The target is a bacterial bifunctional deaminase-reductase C-terminal domain-containing protein.

Target sequence: MTPYSSDPPDETGFNALMEHSDTLLMGRNTYDAIMGFGVWPYDGLTVRVMTHNPVEPRYQEQFVSGELRLVLAALWDQGARHVYLDGGNLVRQALQADLVDTLTLSSVPVLLGKGIPLFGTDIPVSHWHPAQVKTLPSGIVQVSYQRKQGG

Starting binder sequence: SPYVDEYGRLFVRFRFDDENVIVYVYRFDEESGEYVLTNERVVSYEMFEIVLDFLFKNSIIEKLNGYEDEDGEEYLDIYVLARRRRPRR

Predicted complex (target, then binder):
């Protein structure tokens, strides 16, 4: 029997956000990285991958393309009510288009000196309410923000 | 079940190079009682960030440890206790 933790479900805030989501929308680079890692933990979730070059799906995922705003509108029409955006490129696009309602950031206690900038250089100014700040048992600091009115 | 690729206990090691990250995935083999290397890949830092985020979203993390070995190579080790499970809808 694998031990199953009975600790509060928000020990990692990531899991709480995904549990409230009905749809996962990810970019192609994210999809490739996950498929290369060799596991797929998205049973029971609607999964959409943004790409102009679809491949043969291996699980329940489907491929979509086009402008992000239109993709999200189509998902809404298909019944999506809580869409989780996964991947830095997709999140940056969504922020540039002011399509993000809730933002959660997690900091690991490791500085690498290299990497992709979290937000890039061309995201318009936006204002956020802090909603939650947690220090997780692993040493990760997590901050959640809600978009201020105007977006 | 449509899924054939579930995981339980994992040990994931990231080794940081100037340009890339080498990702080592070890699965726990119940029969031998040992972690067995099952996947090794060289990925970009962008893909490393994606993999790291994926692990935190989908896994019960037991421990993580960042360190530098005596040759100056930098590592991040992550011990995964189990995959998070979703309640059936």
């Amino acid at each position: 029997m694998t031990p199953y933790s009975s600790d509060p479900p928000d020990e990692t805030g990531f899991n709480a956000l995904m549990e409230h989501s009905d749809t996962l929308l990810m970019g192609r680079n994210t999809y490739d990285a996950i498929m290369g890692f060799g596991v797929w933990p998205y049973d029971g979730l609607t999964v959409r991958v943004m790409t102009h070059n679809p491949v043969e799906p291996r699980y329940q995922e489907q491929f979509v393309s086009g402008e992000l705003r239109l993709v999200l509108a189509a998902l809404w029409d298909q019944g999506a009510r809580h869409v989780y955006l996964d991947g830095g490129n997709l999140v940056r696009q969504a922020l540039q288009a002011d399509l993000v309602d809730t933002l959660t950031l997690s900091s690991v206690p490791v500085l690498l000196g290299k990497g992709i900038p979290l937000f890039g250089t061309d995201i318009p100014v936006s204002h956020w309410h802090p909603a939650q700040v947690k220090t997780l048992p692993s040493g990760i600091v997590q901050v959640s923000y809600q978009r201020k009115q105007g977006g | 079940s449509p899924y054939v690729d579930e995981y339980g206990r994992l040990f994931v090691r990231f080794r940081f190079d100037d340009e890339n990250v080498i990702v080592y995935v070890y699965r726990f083999d119940e029969e031998s009682g040992e972690y067995v290397l099952t996947n090794e890949r060289v990925v970009s830092y962008e893909m490393f960030e994606i993999v790291l985020d994926f692990l935190f979203k989908n896994s019960i993390i037991e421990k993580l440890n960042g360190y530098e070995d005596e040759d100056g190579e930098e590592y991040l080790d992550i011990y995964v206790l189990a995959r998070r499970r979703r309640p059936r809808r």

All structures and binding effects described here are computed, and none has been measured.

The first design makes two swaps in the binder's helix, F to D at position 48 and F to L at position 54. It ranks worse than the starting binder, which remains the parent sequence. F48 has no stable target contact, whereas F54 lies against target I34, F37, V39, P41 and Y42. Leucine may fill this hydrophobic patch poorly, but the variant cannot be placed reliably, and either swap could be responsible.

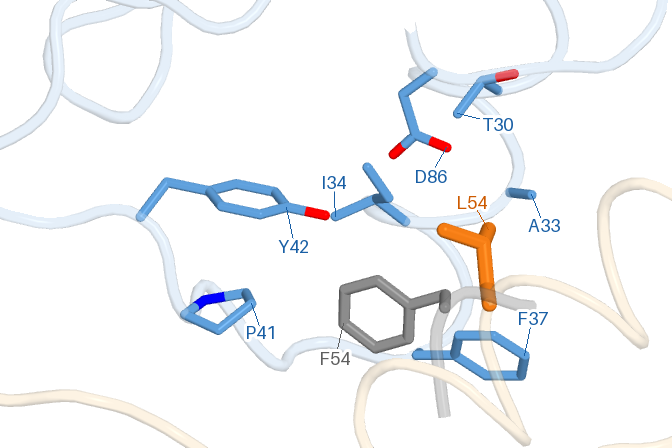
F to L at position 54, with the old side chain gray, the new one orange and target residues, including I34, F37, P41 and Y42, blue. Each close-up shows one of several predicted models, with close polar atoms joined by dashes; only those that persist from model to model count as bonds in the text.

Swapping D to W at position 5, in the first strand, and K to Y at helix position 57 lowers predicted affinity. In the parent sequence, D5 touches target V39, while K57 packs against target F14, hydrogen bonds to Y84 and forms a salt bridge with D86. No dependable binding geometry emerges for the variant, so the cause stays open.

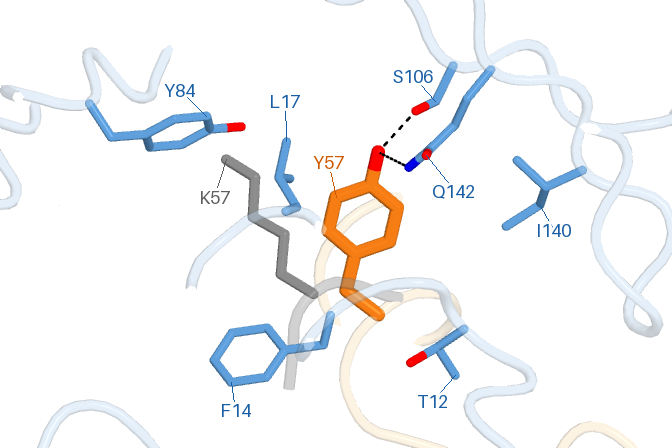
K to Y at position 57, with target T12, F14 and Y84.

Two swaps in the fifth strand, E to V at position 73 and R to N at position 84, leave the ranking about the same and are not kept. Position 73 makes no lasting contact either way. Binder R84 hydrogen bonds to target T12 and touches N15, whereas asparagine only grazes T12 in a shifted pose. The arginine's contacts appear dispensable.

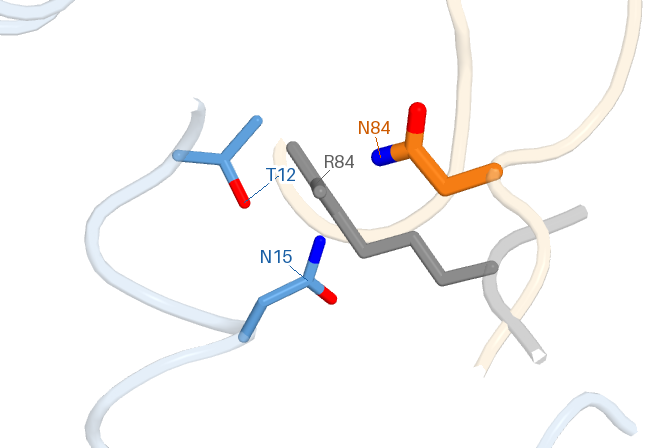
R to N at position 84, with target T12 and N15.

The next design changes Y to L at position 45 and I to H at position 50, both in the helix. Predicted affinity is essentially unchanged, and the parent sequence stands. Leucine retains the tyrosine's contact with target K114. Histidine stays against target N29 and T30, trades A33 for G87 and hydrogen bonds to T30. The binder shifts and loses some strand contacts, which may offset that bond.

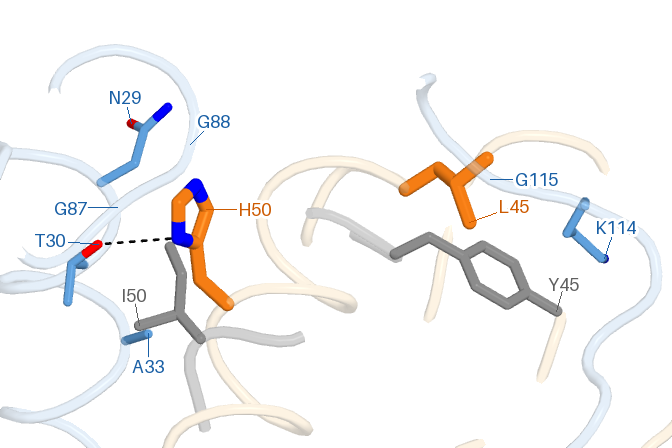
I to H at position 50 and Y to L at position 45, with target N29, T30, G87 and K114.

With F to M at position 16, in the first strand, and Y to K at position 45, the design ranks about level with the parent sequence and is set aside. Binder F16 touches target L112 and binder Y45 touches target K114, but neither replacement holds a steady contact. These interactions seem to contribute little here.

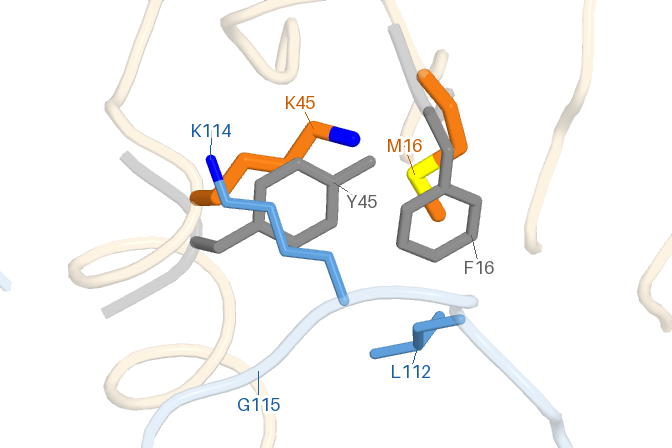
Y to K at position 45 and F to M at position 16, with target L112, K114 and G115.

The helix swaps E to F at position 49 and V to S at position 51 are favored by the calculation, and both enter the parent sequence. Glutamate reaches only target I116, while phenylalanine spreads across L112, K114, G115 and I116. An aromatic ring plausibly suits the nonpolar parts of this loop better than a carboxylate does. Serine keeps valine's contact with target F37. The pose also shifts, letting binder R41 hydrogen bond to the backbone of target D32, so the gain cannot be assigned to the ring alone.

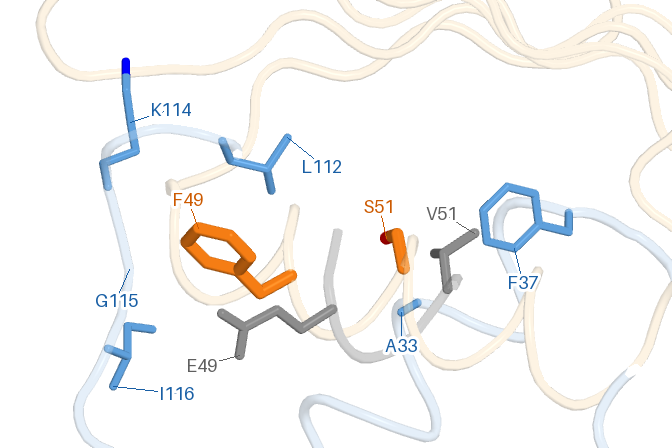
E to F at position 49 and V to S at position 51, with target F37, L112, K114, G115 and I116.

Changing S to A at position 51 and K to L at position 57 gives a design that ranks worse than the new parent sequence. Alanine still meets target F37. Leucine rests against target F14 and Y84 but lacks the lysine's polar links to T12, Y84 and D86. As the binder moves, its V12 and V25 also leave target F37, another possible cost.

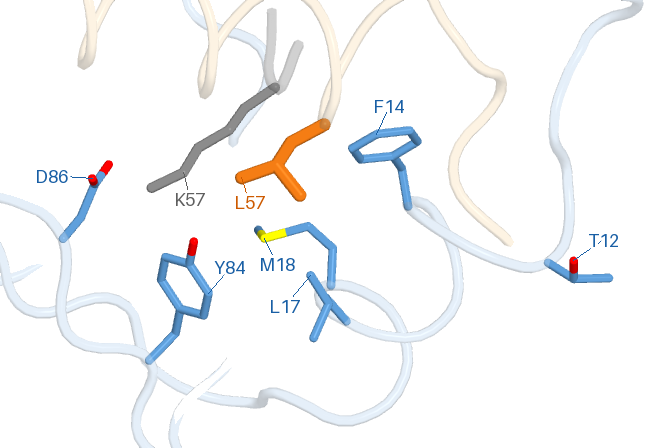
K to L at position 57, with target T12, F14, Y84 and D86.

For Y to M at position 7, in the first strand, with F to R at position 49, predicted affinity is lower. Neither residue at position 7 engages the target steadily. Arginine keeps only target I116 from the loop surface that phenylalanine covers, and in the shifted pose binder K57 loses its salt bridge. The result fits a preference for an aromatic ring at position 49.

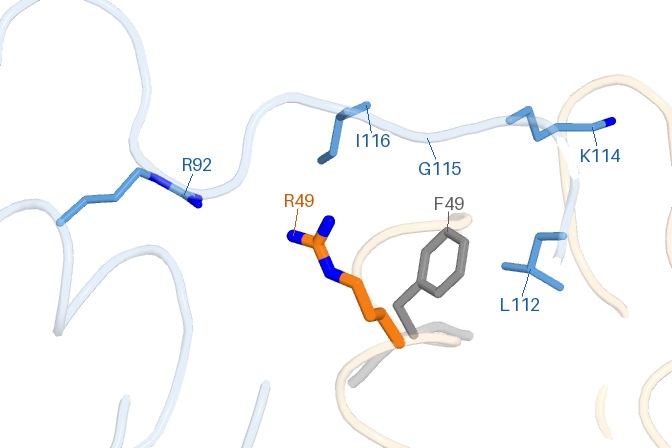
F to R at position 49, with target L112, K114, G115 and I116.

A design with Y to I at position 7 and F to I at helix position 56 is disfavored by the calculation. Binder I7 gains contact with target V39 and P41, while position 56 moves from target V108 to I140 as the pose changes. Packing is also gained elsewhere, so the contacts do not readily explain the decline.

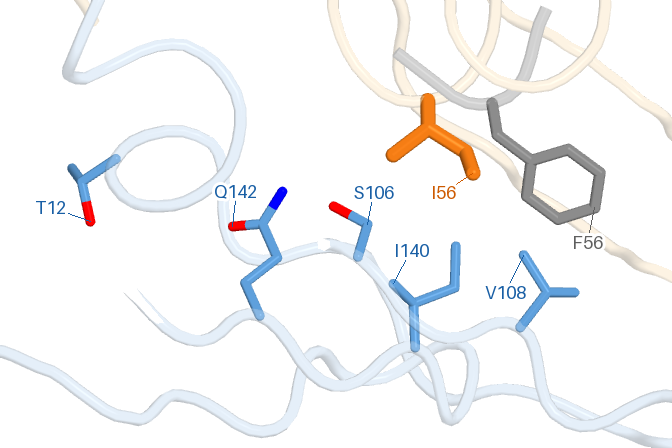
F to I at position 56, with target V108 and I140.

Pairing E to L at helix position 46 with P to Y at position 87, near the C terminus, gives a far lower predicted affinity. In the parent sequence, E46 lies against target I116 and P87 only brushes target D43. The variant has no reliable modelled placement, and those modest contacts do not account for so large a drop.

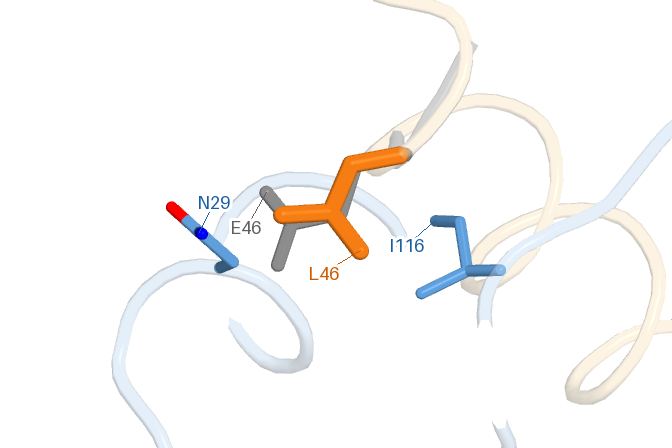
E to L at position 46, overlaid on the pose of the parent sequence, with target N29 and I116.

The swaps K to H at position 57 and E to I at position 62, in the fourth strand, rank worse together. Histidine preserves a backbone hydrogen bond with target T12 but turns to S106, giving up F14, Y84 and D86. Position 62 loses only a glancing contact with target P3. The new bond to target S106 may be a poor exchange, although the two swaps are not separated.

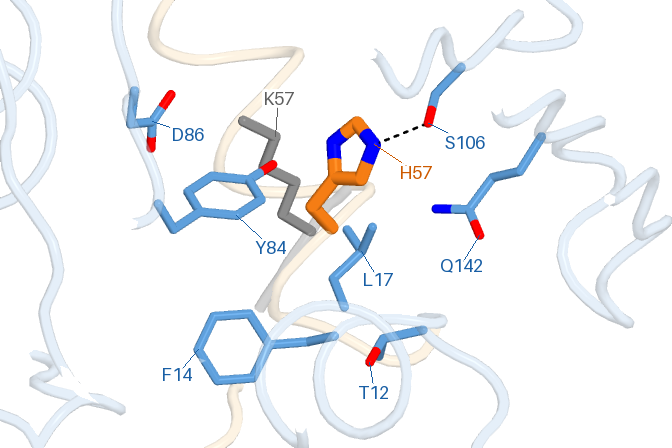
K to H at position 57, with target T12, F14, Y84, D86 and S106.

Next come R to M at position 41, in the third strand, and S to A at position 51. The calculation disfavors the pair. Methionine touches target G36, but its side chain cannot donate the hydrogen bond that arginine gives to the backbone of target D32. Alanine remains on target F37. The missing bond is a plausible cost, as is binder F49 losing target I116.

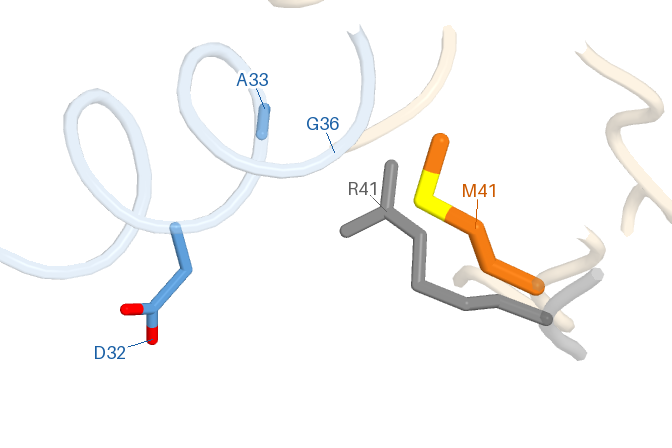
R to M at position 41, with target D32, A33 and G36.

When S to A at position 51 accompanies R to H at position 83, in the fifth strand, predicted affinity is lower. Alanine again contacts target F37, histidine loses the arginine's contact with target N15, and the pose shifts. Every design with binder A51 ranks below its parent sequence, which hints that serine is preferable, but each carries another swap that could explain the loss.

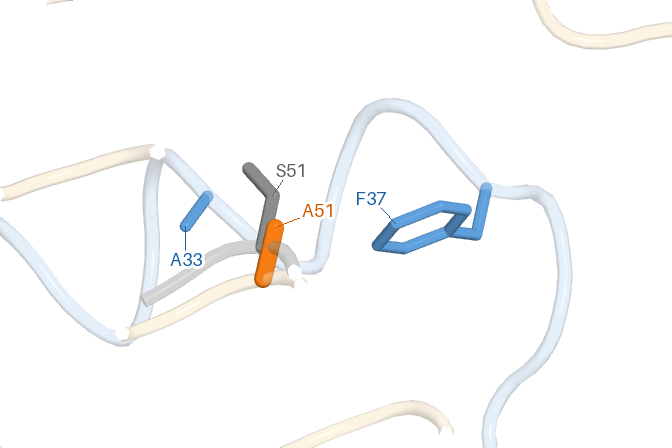
S to A at position 51, with target A33 and F37.

The design carrying V to A at position 25, in the second strand, and R to K at position 41 ranks worse. Valine packs against target F37, which the shorter alanine scarcely reaches. Lysine preserves the positive charge but loses the bond to the backbone of target D32. That contact may need arginine's reach and guanidinium group, though either swap could lower the ranking.

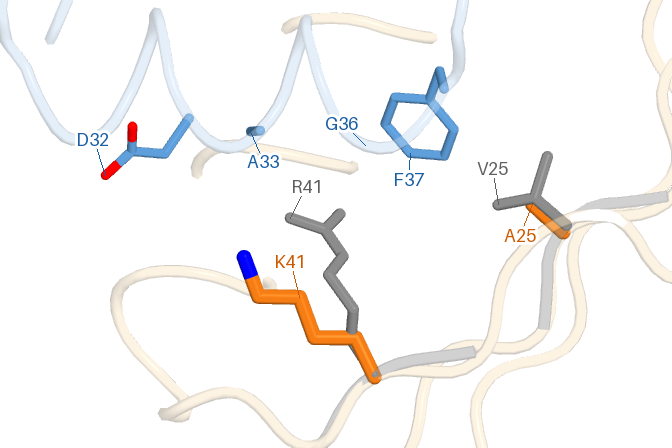
V to A at position 25 and R to K at position 41, with target D32, G36 and F37.

With G to V at position 8, in the first strand, and F to W at position 49, predicted affinity is higher, and both swaps are carried forward. Valine reaches target V39, where glycine offers no side chain. Tryptophan contacts only target L112, covering less of the loop than phenylalanine, while binder F54 gains target Y42. The added hydrophobic packing could explain the gain without tryptophan itself being an improvement.

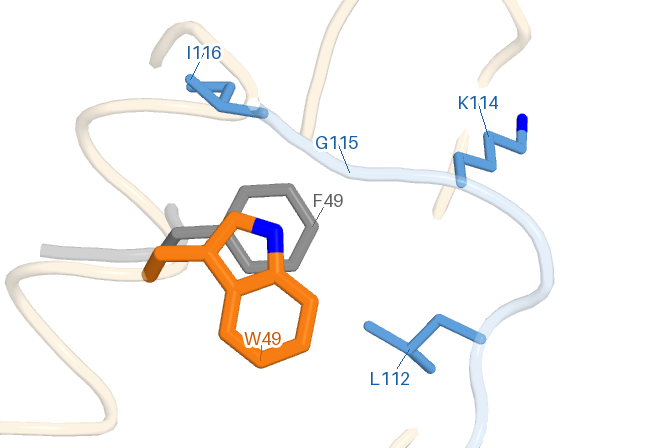
F to W at position 49, with target L112, K114, G115 and I116.

Swapping K to E at position 57 and L to V at position 64, in the fourth strand, leaves predicted affinity about the same, and neither is kept. Glutamate forms a backbone-to-backbone hydrogen bond with target F14 but loses the links to Y84 and D86, and valine loses leucine's contact with target V110. Meanwhile binder L52 gains target V108 and V110, and binder D53 no longer sits near the like-charged target D86. These changes may compensate, so the lysine's salt bridge does not appear essential.

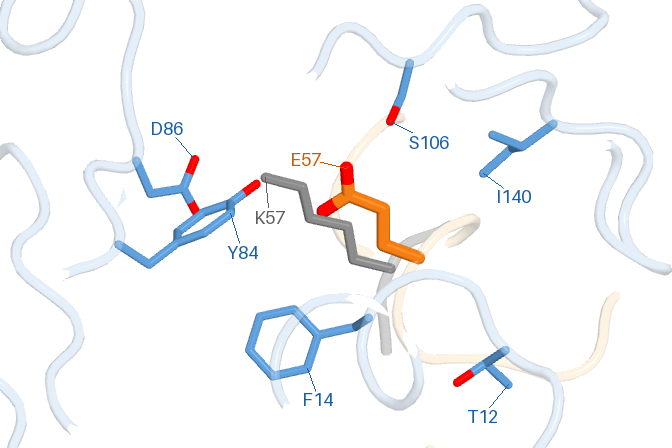
K to E at position 57, with target F14, Y84 and D86.

The combination of S to W at position 51 and K to I at position 57 is disfavored by the calculation. Tryptophan spreads over target A33, G36 and F37, but binder M47 and I50 both lose target A33, suggesting that the bulky ring crowds its neighbors. Isoleucine makes only a backbone hydrogen bond with target T12, in place of the lysine's contacts with F14, Y84 and D86.

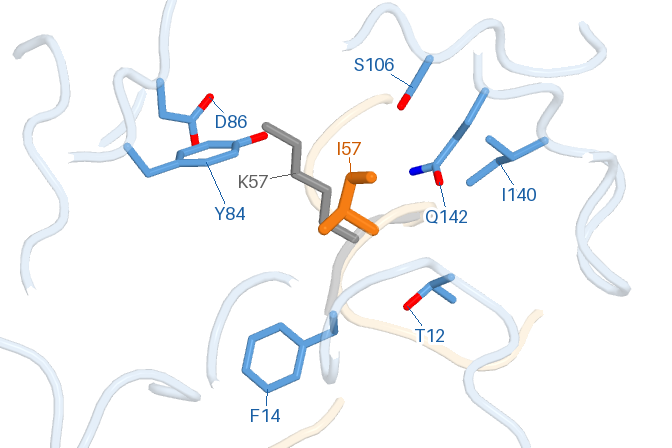
K to I at position 57, with target T12, F14, Y84 and D86.

Changing W to F at position 49 and I to Y at position 60, in the fourth strand, gives a design that ranks better and becomes the parent sequence. Phenylalanine lies along target K114, G115 and I116 instead of L112. Tyrosine contacts target P8 and E11, where isoleucine touches P9, and binder E74 gains a salt bridge with target K114. Aromatic rings often pack well on proline and exposed backbone, so both swaps may contribute.

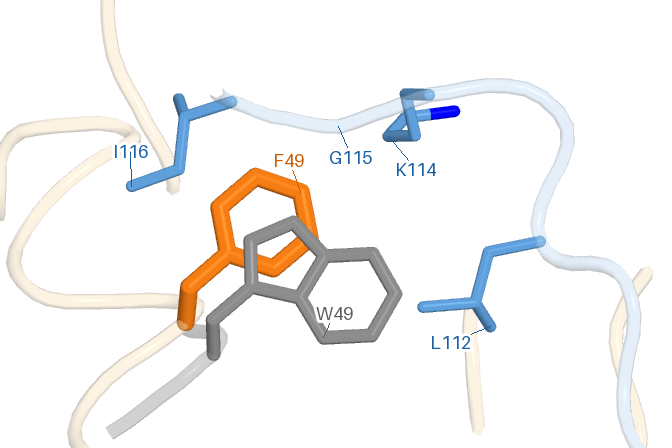
W to F at position 49, with target L112, K114, G115 and I116.

For Y to R at position 60 with R to S at position 83, predicted affinity is lower. Binder R60 forms a salt bridge with target E11 but gives up P8. Binder R83 hydrogen bonds to target N15 and the backbone of P41, whereas the short serine only skims target V39, W40 and P41. Binder R85 also loses its salt bridge with target E19. The new charge pair apparently fails to repay these losses.

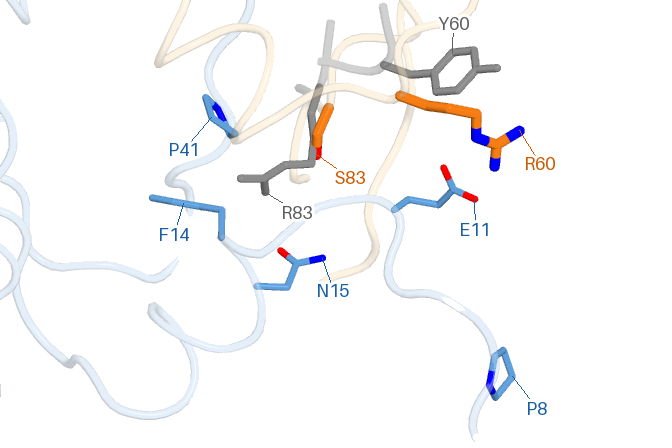
R to S at position 83 and Y to R at position 60, with target P8, E11, N15 and P41.

The best design overall carries G to V at position 8, E to F at position 49, V to S at position 51 and I to Y at position 60. It ranks far better than the starting binder, and its interface is predicted with confidence.

Final binder sequence: SPYVDEYVRLFVRFRFDDENVIVYVYRFDEESGEYVLTNERVVSYEMFFISLDFLFKNSYIEKLNGYEDEDGEEYLDIYVLARRRRPRR

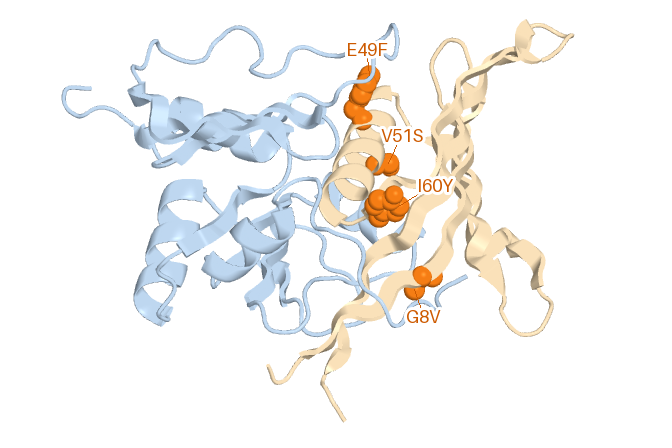
The whole final complex, with the target pale blue, the binder pale orange and the side chains that differ from the start as orange spheres.

The predictions favor a binder that covers the target's hydrophobic surface around F37, V39 and P41. Binder F54 sits at its center, supported by L10, V12, V25 and L55 on target F37 and by binder V8 on target V39. On either side, they favor an aromatic ring at position 49 against the target loop from L112 to I116, with phenylalanine in the best design, and tyrosine at position 60 against target P8 and E11. Position 51 holds a small serine in the highest-ranked designs.

Around this packing, the predictions favor arginines at binder positions 41 and 83, long enough to hydrogen bond to the target backbone at D32 and P41. Lysine at position 57 suits target Y84 and D86, although glutamate is tolerated in one design whose other contacts rearrange.

Because the swaps come in pairs, the choices to avoid are inferences: smaller side chains at binder positions 25, 54 and 56, a charge at 49, alanine or tryptophan at 51, aliphatic or aromatic residues at 57, and replacement of R41 or R83. Leucine at position 46 together with tyrosine at position 87 is the most strongly disfavored combination.